The target is a peptidylprolyl isomerase from Archaea, and the binder is a 63-residue minibinder.

Target sequence: MQLTWNGGADSGTVTIELYPDLAPVHVENFKLLVENGDYDGTIFHRIIDDFMIQGGDFTNGDGTGGHAAKWFGYCNGQQTTESECGTTSFTIPDEATLPGALDHKPCTISMAKTSSPNTGGSQFFLIPEDSTPSWLDGQHTVFGEITSGCDHVTAISAVETGANDRPAQNVELLSATFVGSETKPWYQFW

Starting binder sequence, the first template: MKKIYNEFFEQLKKEGIELSEEEKEEFIKFAVEELKKLKMGHIPSKAEHFEALREIFKLWLKQ

The two are predicted to dock like this:
């Protein structure tokens, strides 16, 4: 992820390793949203210092929007048929209680949702350094970790915010790219 | 999370309630466990978080 904050005066790269074996639906959904360019030009609309930064609302930019990349079997948390669900209501099942599900630790990525189960769409949050919001464990699905640039998440978490925890100046996700399952330099051309 | 609890303790202090460092640590430990029980299911706003801490503080005092 290429991020900008403080009116574009600051920028940084955040690199995230995803866990497809622990949260397969979350990882597939996130990968598809990245590959479709749906996260490009989005903002982190809700920021709480020493807790998390939340973004990925590519339809409304305010926490009321976003949806899953494709049909995963859920419509606003309800198991139904795809033909009975508008695209903007596509959600994914929770994976927060699967075997090996991860706790919310510093420098992790987890899925935002409503208070109802199976309501994850596209919104996610990043946990800064020194934040361990363990009360989210078993309710929100951790599906990856930040392997580089978590200090940027920490710096962003400390920006000035106004009403509804919205940053005073937009924090922008300029671009996100998926680099594949293996990043060893001498094998990358495979 | 340290900042969130410290801000909460400063609000209590403005209301005339000042906790010792030991009491703060005990309250934080209690609050983490009570927050897990609430199962909010969504990511709380800062305002929602403080509202929950205030209700938890009332429970802690009743012990």
């Amino acid at each position: 992820m290429q991020l900008t904050w403080n009116g574009g005066a600051d920028s940084g790269t955040v690199t995230i390793e995803l866990y497809p074996d622990l949260a397969p639906v979350h990882v597939e959904n996130f990968k598809l949203l990245v590959e479709n360019g749906d996260y490009d030009g989005t903002i982190f609309h809700r920021i709480i210092d020493d807790f998390m930064i939340q973004g990925g609302d590519f339809t409304n930019g305010d926490g009321t929007g976003g949806h899953a990349a494709k049909w995963f079997g859920y419509c606003n948390g309800q198991q139904t048929t795809e033909s009975e669900c508008g695209t903007t209501s596509f959600t994914i099942p929770d994976e927060a209680t699967l075997p090996g599900a991860l706790d919310h630790k510093p420098c992790t990525i987890s899925m935002a949702k409503t208070s109802s189960p199976n309501t994850g769409g596209s919104q996610f949050f990043l946990i800064p350094e020194d934040s361990t919001p363990s009360w989210l464990d078993g309710q929100h699905t951790v599906f990856g970790e930040i392997t580089s640039g978590c200090d940027h998440v920490t710096a962003i978490s400390a920006v000035e915010t106004g009403a509804n925890d919205r940053p005073a100046q937009n924090v922008e996700l300029l671009s996100a790219t998926f680099v594949g399952s293996e990043t060893k330099p001498w094998y990358q051309f495979w | 999370m340290k900042k969130i609890y410290n801000e909460f303790f400063e609000q209590l202090k403005k209301e005339g309630i000042e906790l010792s460092e030991e009491e703060k640590e005990e309250f934080i430990k209690f609050a983490v466990e009570e927050l897990k029980k609430l199962k909010m299911g969504h990511i709380p706003s800062k305002a929602e978080h403080f509202e929950a801490l205030r209700e938890i503080f009332k429970l802690w005092l009743k012990q």

Every structure and every binding effect described here is computed, not measured; the effects are plausible, but they remain predictions.

## Trial 1: Lys36Met

Problem: Position 36 lies on the binder's second helix. The substitution Lys36Met trades a long, positively charged side chain for a long, uncharged one. True or false: the Lys36Met candidate is predicted to bind the target less tightly than the template does.

Solution: True; it is predicted to bind less tightly, so the template stays as it is. In the template, Lys36 lies against the target's Ser134 and Trp135. The model of the candidate does not settle on a reliable placement for Met36, so there are no new contacts to compare with the old ones. The loss of the positive charge may matter, but this model alone cannot show how.

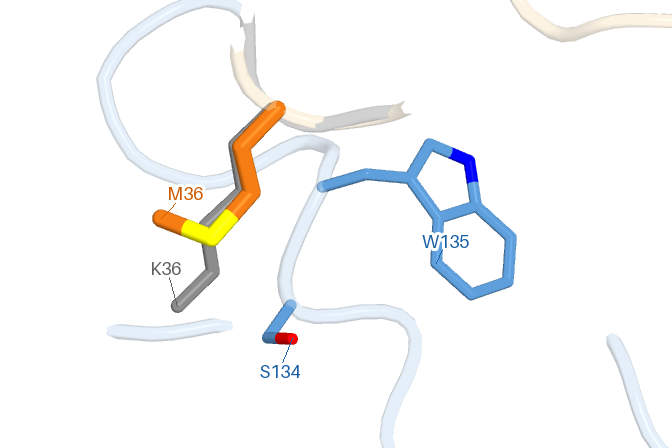
Lys36Met beside the target's Ser134 and Trp135, with the old side chain in gray, the new one in orange and the target's residues in blue. Dashes in these pictures mark polar contacts in a single prediction; the description keeps to bonds found in a majority of the models.

## Trial 2: Ile4Phe

Problem: Position 4 is on the binder's first helix. Ile4Phe replaces a branched aliphatic side chain with a larger, aromatic one. Is the binder predicted to bind the target better with Ile4Phe?

Solution: Yes, better, and Ile4Phe is carried forward in the new template. Ile4 has only marginal contact with the target's Ile48, Asp49 and Phe51. Phe4 rests firmly against Ile48, and its backbone hydrogen-bonds to Asp50. Elsewhere, the binder's Met1 gains contact with the target's Ser131 and Thr132 but gives up its backbone-to-backbone hydrogen bond with Asp50, and the binder's Pro44 loses contact with Phe51. The likely reason for the net gain is size: the broader nonpolar ring covers more of the nonpolar Ile48.

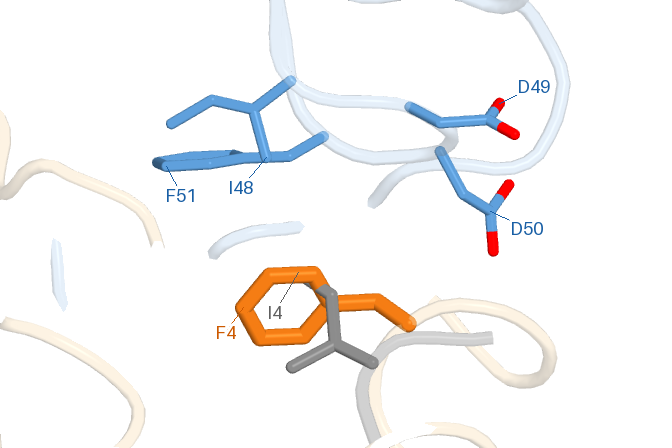
Ile4Phe with the target's Ile48, Asp49, Asp50 and Phe51.

## Trial 3: Lys2Gln

Problem: Position 2 is at the start of the first helix. Lys2Gln removes a positive charge but keeps a polar side chain. Is predicted binding impaired by Lys2Gln?

Solution: No, it is preserved; the candidate and the template come out about equal, and the template is unchanged. Lys2 makes one steady contact, a hydrogen bond from its backbone to the target's Asp50, and Gln2 makes the same one. Because that bond belongs to the backbone, it can survive a change of side chain. The tie suggests that the charge at position 2 adds little.

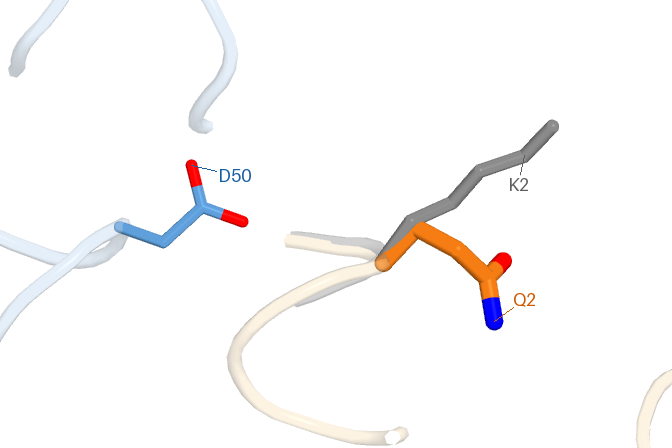
Lys2Gln near the target's Asp50.

## Trial 4: Met1Val

Problem: Position 1 is in the loop that leads into the first helix. Met1Val exchanges a long, flexible nonpolar side chain for a short, branched one. True or false: the Met1Val candidate is predicted to outperform the template in binding the target.

Solution: False; it is predicted to underperform, and the template stands. The backbone of Met1 hydrogen-bonds to the target's Asp50 and to the backbone of Asp130, and Val1 keeps both bonds. The difference is in the side chain. Met1 touches Phe51, Ser131, Thr132 and Trp135, whereas Val1 reaches only Ser131 and Thr132. Valine is probably too short to cover the two aromatic residues as well.

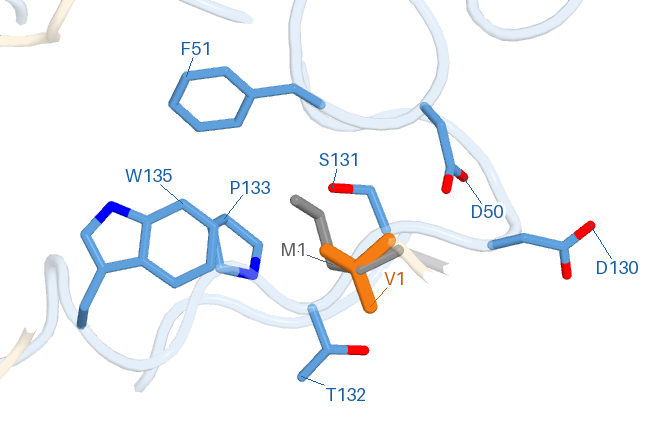
Met1Val among the target's Asp50, Phe51, Asp130, Ser131, Thr132, Pro133 and Trp135.

## Trial 5: Val32Asp

Problem: Position 32 is on the second helix, one turn before Lys36. Val32Asp puts a negative charge where there was a small nonpolar side chain. True or false: the Val32Asp candidate is predicted to bind less tightly than the template.

Solution: True, it is predicted to bind less tightly, and the template is kept. Val32 sits at the margin of the interface, only just within reach of the target's Ser134 and Trp135, and Asp32 does the same. The listed contacts therefore do not explain the loss. One possible reason is that a charged acid is less at ease than valine beside the large aromatic face of Trp135.

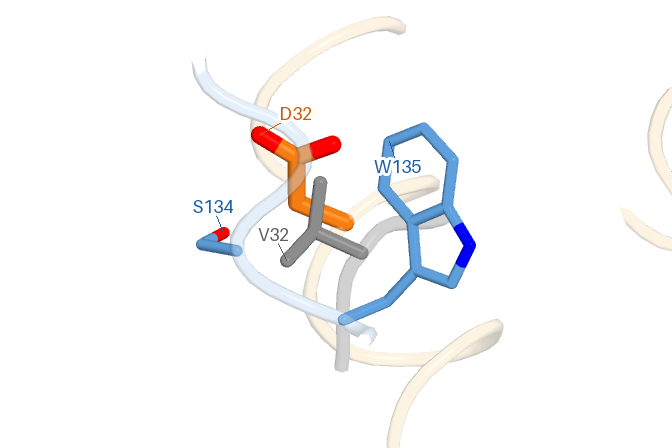
Val32Asp near the target's Ser134 and Trp135.

## Trial 6: Met40His

Problem: Position 40 is in the loop between the second and third helices. Met40His replaces a flexible nonpolar side chain with a polar ring. Is the binder predicted to bind the target better with Met40His?

Solution: No, far worse, so Met40 remains in the template. Both Met40 and His40 make only slight contact with the target's Ser115 and Gln139. The visible change is nearby: the binder's Ile43 gains contact with the target's Ala112 but loses Leu136. The polar ring may suit this part of the loop poorly and disturb its neighbor, though so small a shift hardly accounts for so large a drop.

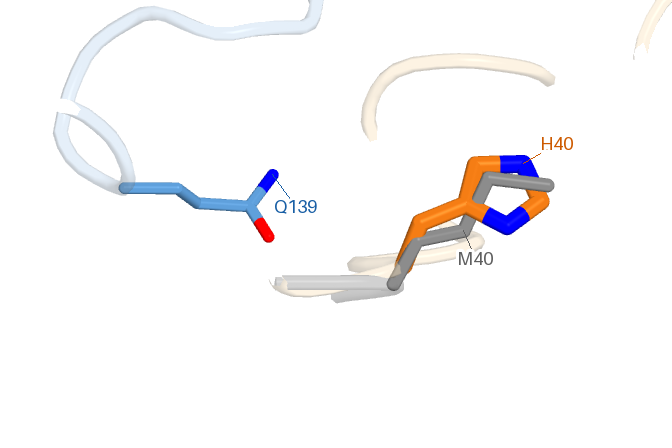
Met40His near the target's Gln139.

## Trial 7: Lys36Met, on the newer template

Problem: The substitution from the first trial returns, this time in a template that carries Phe4. Is predicted binding impaired by Lys36Met here?

Solution: Yes, impaired, and Lys36 stays in the template. This time the model places the new side chain. Lys36 touches both Ser134 and Trp135 of the target, while Met36 keeps Trp135 and loses Ser134. Methionine can still lie against an aromatic ring, but it has no charged end to offer polar surroundings, which may be why lysine is favored with either residue at position 4.

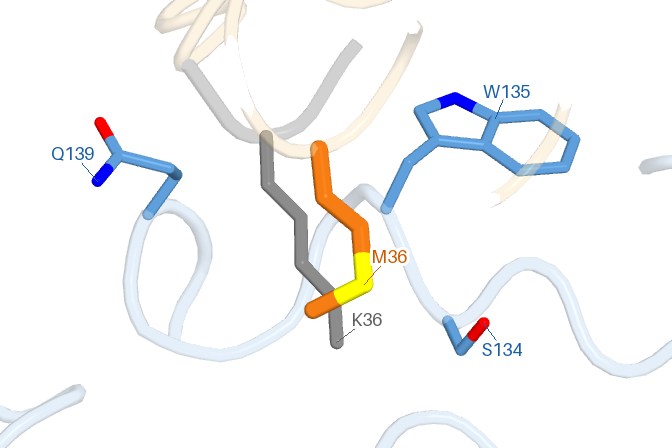
Lys36Met, in the template with Phe4, beside the target's Ser134, Trp135 and Gln139.

## Trial 8: Met40Leu

Problem: Position 40 comes up again, now with Met40Leu, which swaps one nonpolar side chain for a more compact, branched one. True or false: the Met40Leu candidate is predicted to outperform the template.

Solution: True, it is predicted to outperform it, and Leu40 joins Phe4 in the new template. Where Met40 has only slight contact with the target's Ser115 and Gln139, Leu40 makes a hydrogen bond from its backbone to Gln139. The binder's Met1 also gains contact with the target's Pro133. Taken with the poor showing of His40, this suggests that position 40 favors a nonpolar side chain, perhaps because it helps the loop settle.

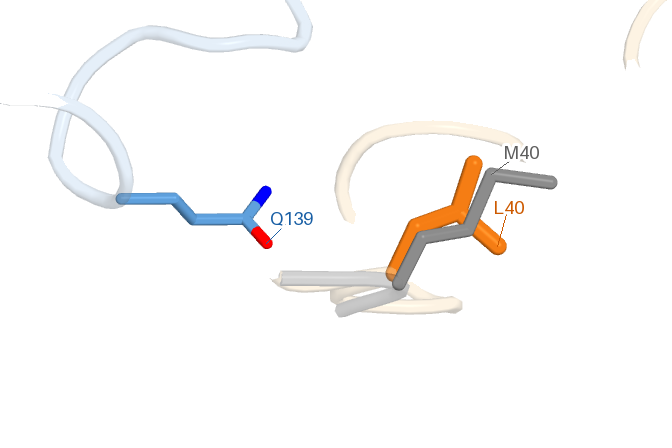
Met40Leu near the target's Gln139.

## Trial 9: Lys3Leu

Problem: Position 3 is on the first helix. Lys3Leu replaces a positive charge with a nonpolar side chain. True or false: the Lys3Leu candidate is predicted to bind the target less tightly than the template does.

Solution: True, and by a wide margin; the template keeps Lys3. Lys3 touches the target's Asp49 and Asp50, forms a salt bridge with Asp49, and hydrogen-bonds to Asp50 through its backbone. Leu3 retains only contact with Asp50. Three other contacts also vanish: Met1 with Pro133, and the backbone hydrogen bonds from Lys2 to Asp50 and from Leu40 to Gln139. The simplest inference is that leucine cannot answer the negative charge of the two aspartates.

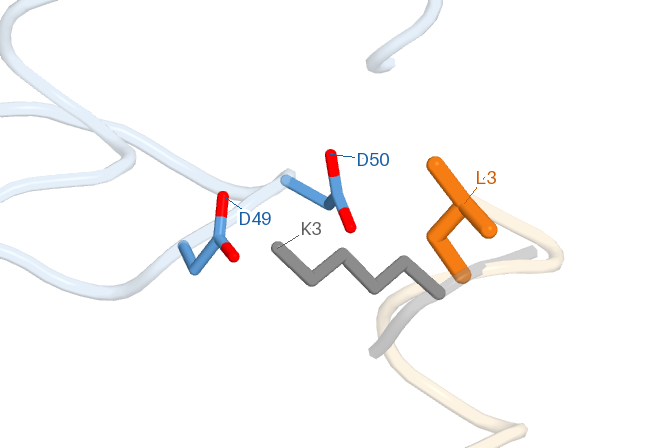
Lys3Leu facing the target's Asp49 and Asp50.

## Trial 10: Ser45Tyr

Problem: Position 45 is in the loop just before the third helix. Ser45Tyr replaces one of the smallest side chains with a bulky aromatic one. Is the binder predicted to bind the target better with Ser45Tyr?

Solution: No, far worse, and Ser45 is retained. Ser45 comes only marginally close to the target's Arg46, Ile48 and Asp165, while Tyr45 gains real contact with Ile48 and Phe51. Those gains come with losses elsewhere: Lys3 no longer touches Asp49, and the backbones of Leu40 and Gly41 lose their hydrogen bonds to Gln139. Tyrosine's bulk probably shifts the binder enough to cost more than the new contacts return.

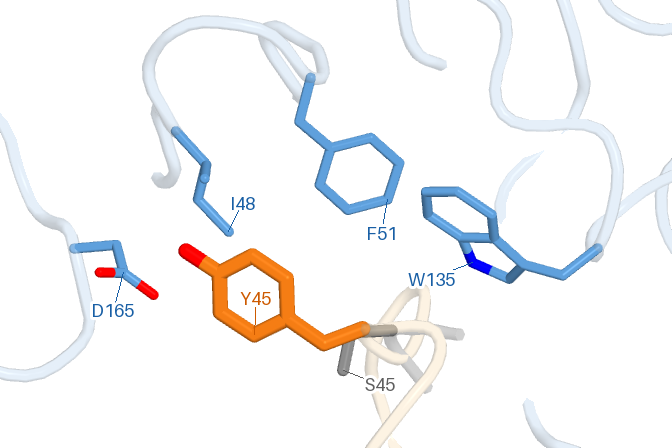
Ser45Tyr, with the old binder laid onto the new pose, near the target's Ile48, Phe51, Trp135 and Asp165.

## Trial 11: Lys3Tyr

Problem: At position 3 again, Lys3Tyr brings in a large aromatic side chain that has a polar hydroxyl but no positive charge. Is predicted binding impaired by Lys3Tyr?

Solution: Yes, severely, and Lys3 stays. Tyr3 still touches both Asp49 and Asp50 of the target, yet the salt bridge with Asp49 and the backbone hydrogen bond to Asp50 are gone. Met1 also loses Ser131 and Pro133, and Lys2 loses its backbone bond to Asp50. As with leucine, the missing positive charge is the likely core of the problem; contact alone does not replace it.

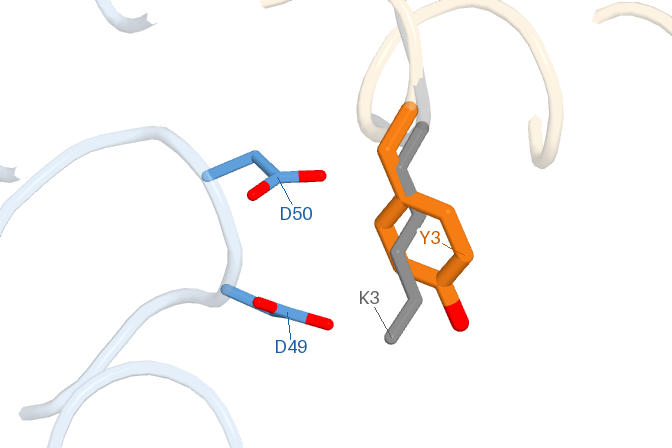
Lys3Tyr facing the target's Asp49 and Asp50.

## Trial 12: Lys2His

Problem: Lys2His places a shorter, ringed polar side chain at the start of the first helix. True or false: the Lys2His candidate is predicted to outperform the template.

Solution: False; it is predicted to underperform, and Lys2 remains. The backbone hydrogen bond from Lys2 to the target's Asp50 disappears, leaving His2 without a lasting contact. Pro44 gains Phe51, but Met1 loses Phe51 and Pro133, and Lys3 loses Asp49. Gln2 kept the backbone bond and tied, so the bond, more than the lysine side chain, may be what counts here.

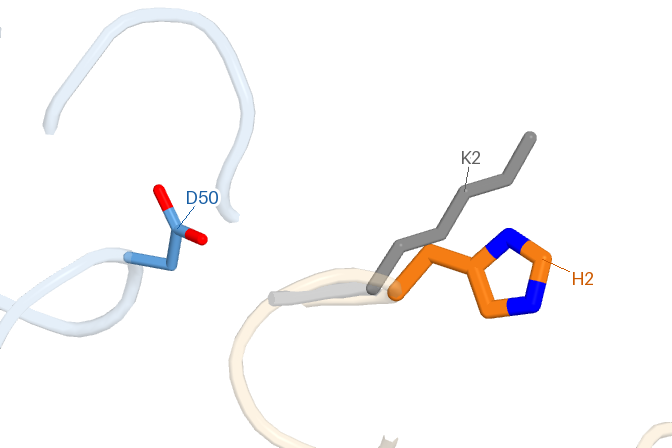
Lys2His near the target's Asp50.

## Trial 13: Lys39Met

Problem: Position 39 is in the loop after the second helix. Lys39Met removes another positive charge. True or false: the Lys39Met candidate is predicted to bind the target less tightly than the template does.

Solution: True, it is predicted to bind less tightly, and Lys39 is kept. Lys39 has slight contact with the target's Gln139, and Met39 has none that lasts. Met1 also loses Pro133, and the backbone bond from Leu40 to Gln139 is lost. A charged side chain probably suits polar Gln139 better than a nonpolar one.

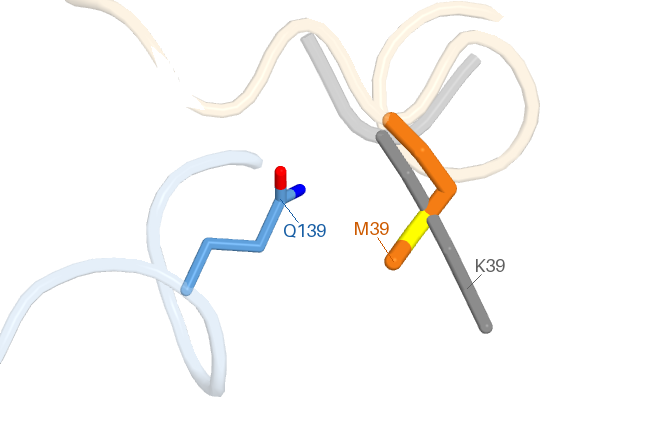
Lys39Met near the target's Gln139.

## Trial 14: His49Phe

Problem: Position 49 is on the third helix. His49Phe replaces a polar ring with a nonpolar one. Is the binder predicted to bind the target better with His49Phe?

Solution: No, worse, and His49 stays in the template. His49 lies against the target's Trp135, and so does Phe49. The contacts do not explain the loss; they show only that keeping an aromatic ring against Trp135 is not enough.

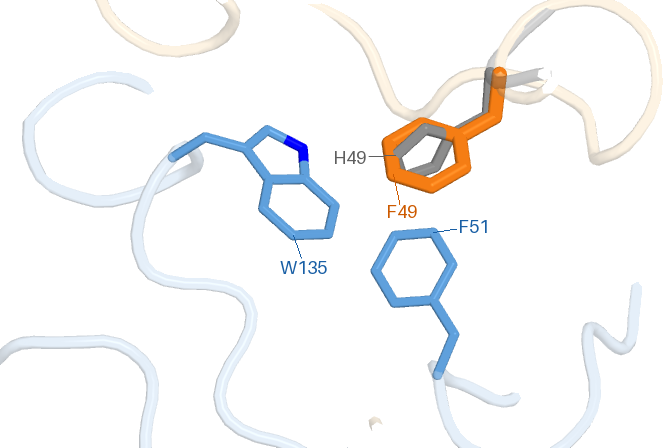
His49Phe near the target's Phe51 and Trp135.

## Trial 15: Ala52Leu

Problem: Position 52 is also on the third helix. Ala52Leu enlarges a small nonpolar side chain. Is predicted binding impaired by Ala52Leu?

Solution: Not at all; it is enhanced, and Leu52 enters the template. Neither Ala52 nor Leu52 has a lasting contact with the target. The one recorded change is that the binder's His42 gains contact with the target's Ser115. The contacts explain little, though the larger nonpolar side chain may help steady the binder itself.

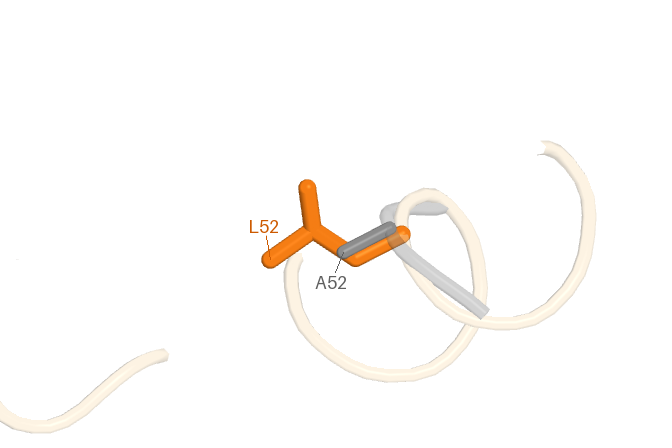
Ala52Leu, with no target residue close enough to be drawn.

## The overall best

The last template is the best design overall. It carries Ile4Phe, Met40Leu and Ala52Leu, and it is predicted to bind far better than the starting design.

Final binder sequence: MKKFYNEFFEQLKKEGIELSEEEKEEFIKFAVEELKKLKLGHIPSKAEHFELLREIFKLWLKQ

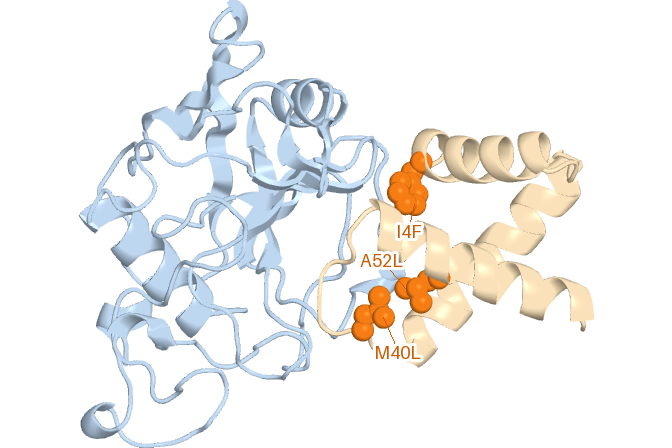
The whole final complex, with the target in pale blue, the binder in pale orange and the side chains that differ from the start as orange spheres.

## What this target wants from a binder

The predictions favor a positive charge at position 3, facing the target's Asp49 and Asp50; both uncharged replacements fare far worse. Beside it, position 2 tolerates glutamine but not histidine, which points to its backbone bond with Asp50. Position 4 favors a broad aromatic side chain against Ile48, and position 1 a long nonpolar one that reaches Phe51 and Trp135.

Around Trp135 and Gln139, lysine is favored over methionine at positions 36 and 39, and histidine over phenylalanine at 49. Position 40 favors leucine over methionine, and methionine over histidine. Ile43 touches more target residues than most, among them Phe51, Met52, Phe125 and Leu136, but no substitution tests it.

The predictions advise against an acid at position 32 and a bulky ring at 45, even one that gains contacts of its own. Position 52 is a reminder that a residue away from the interface can still matter, for reasons the contacts do not show.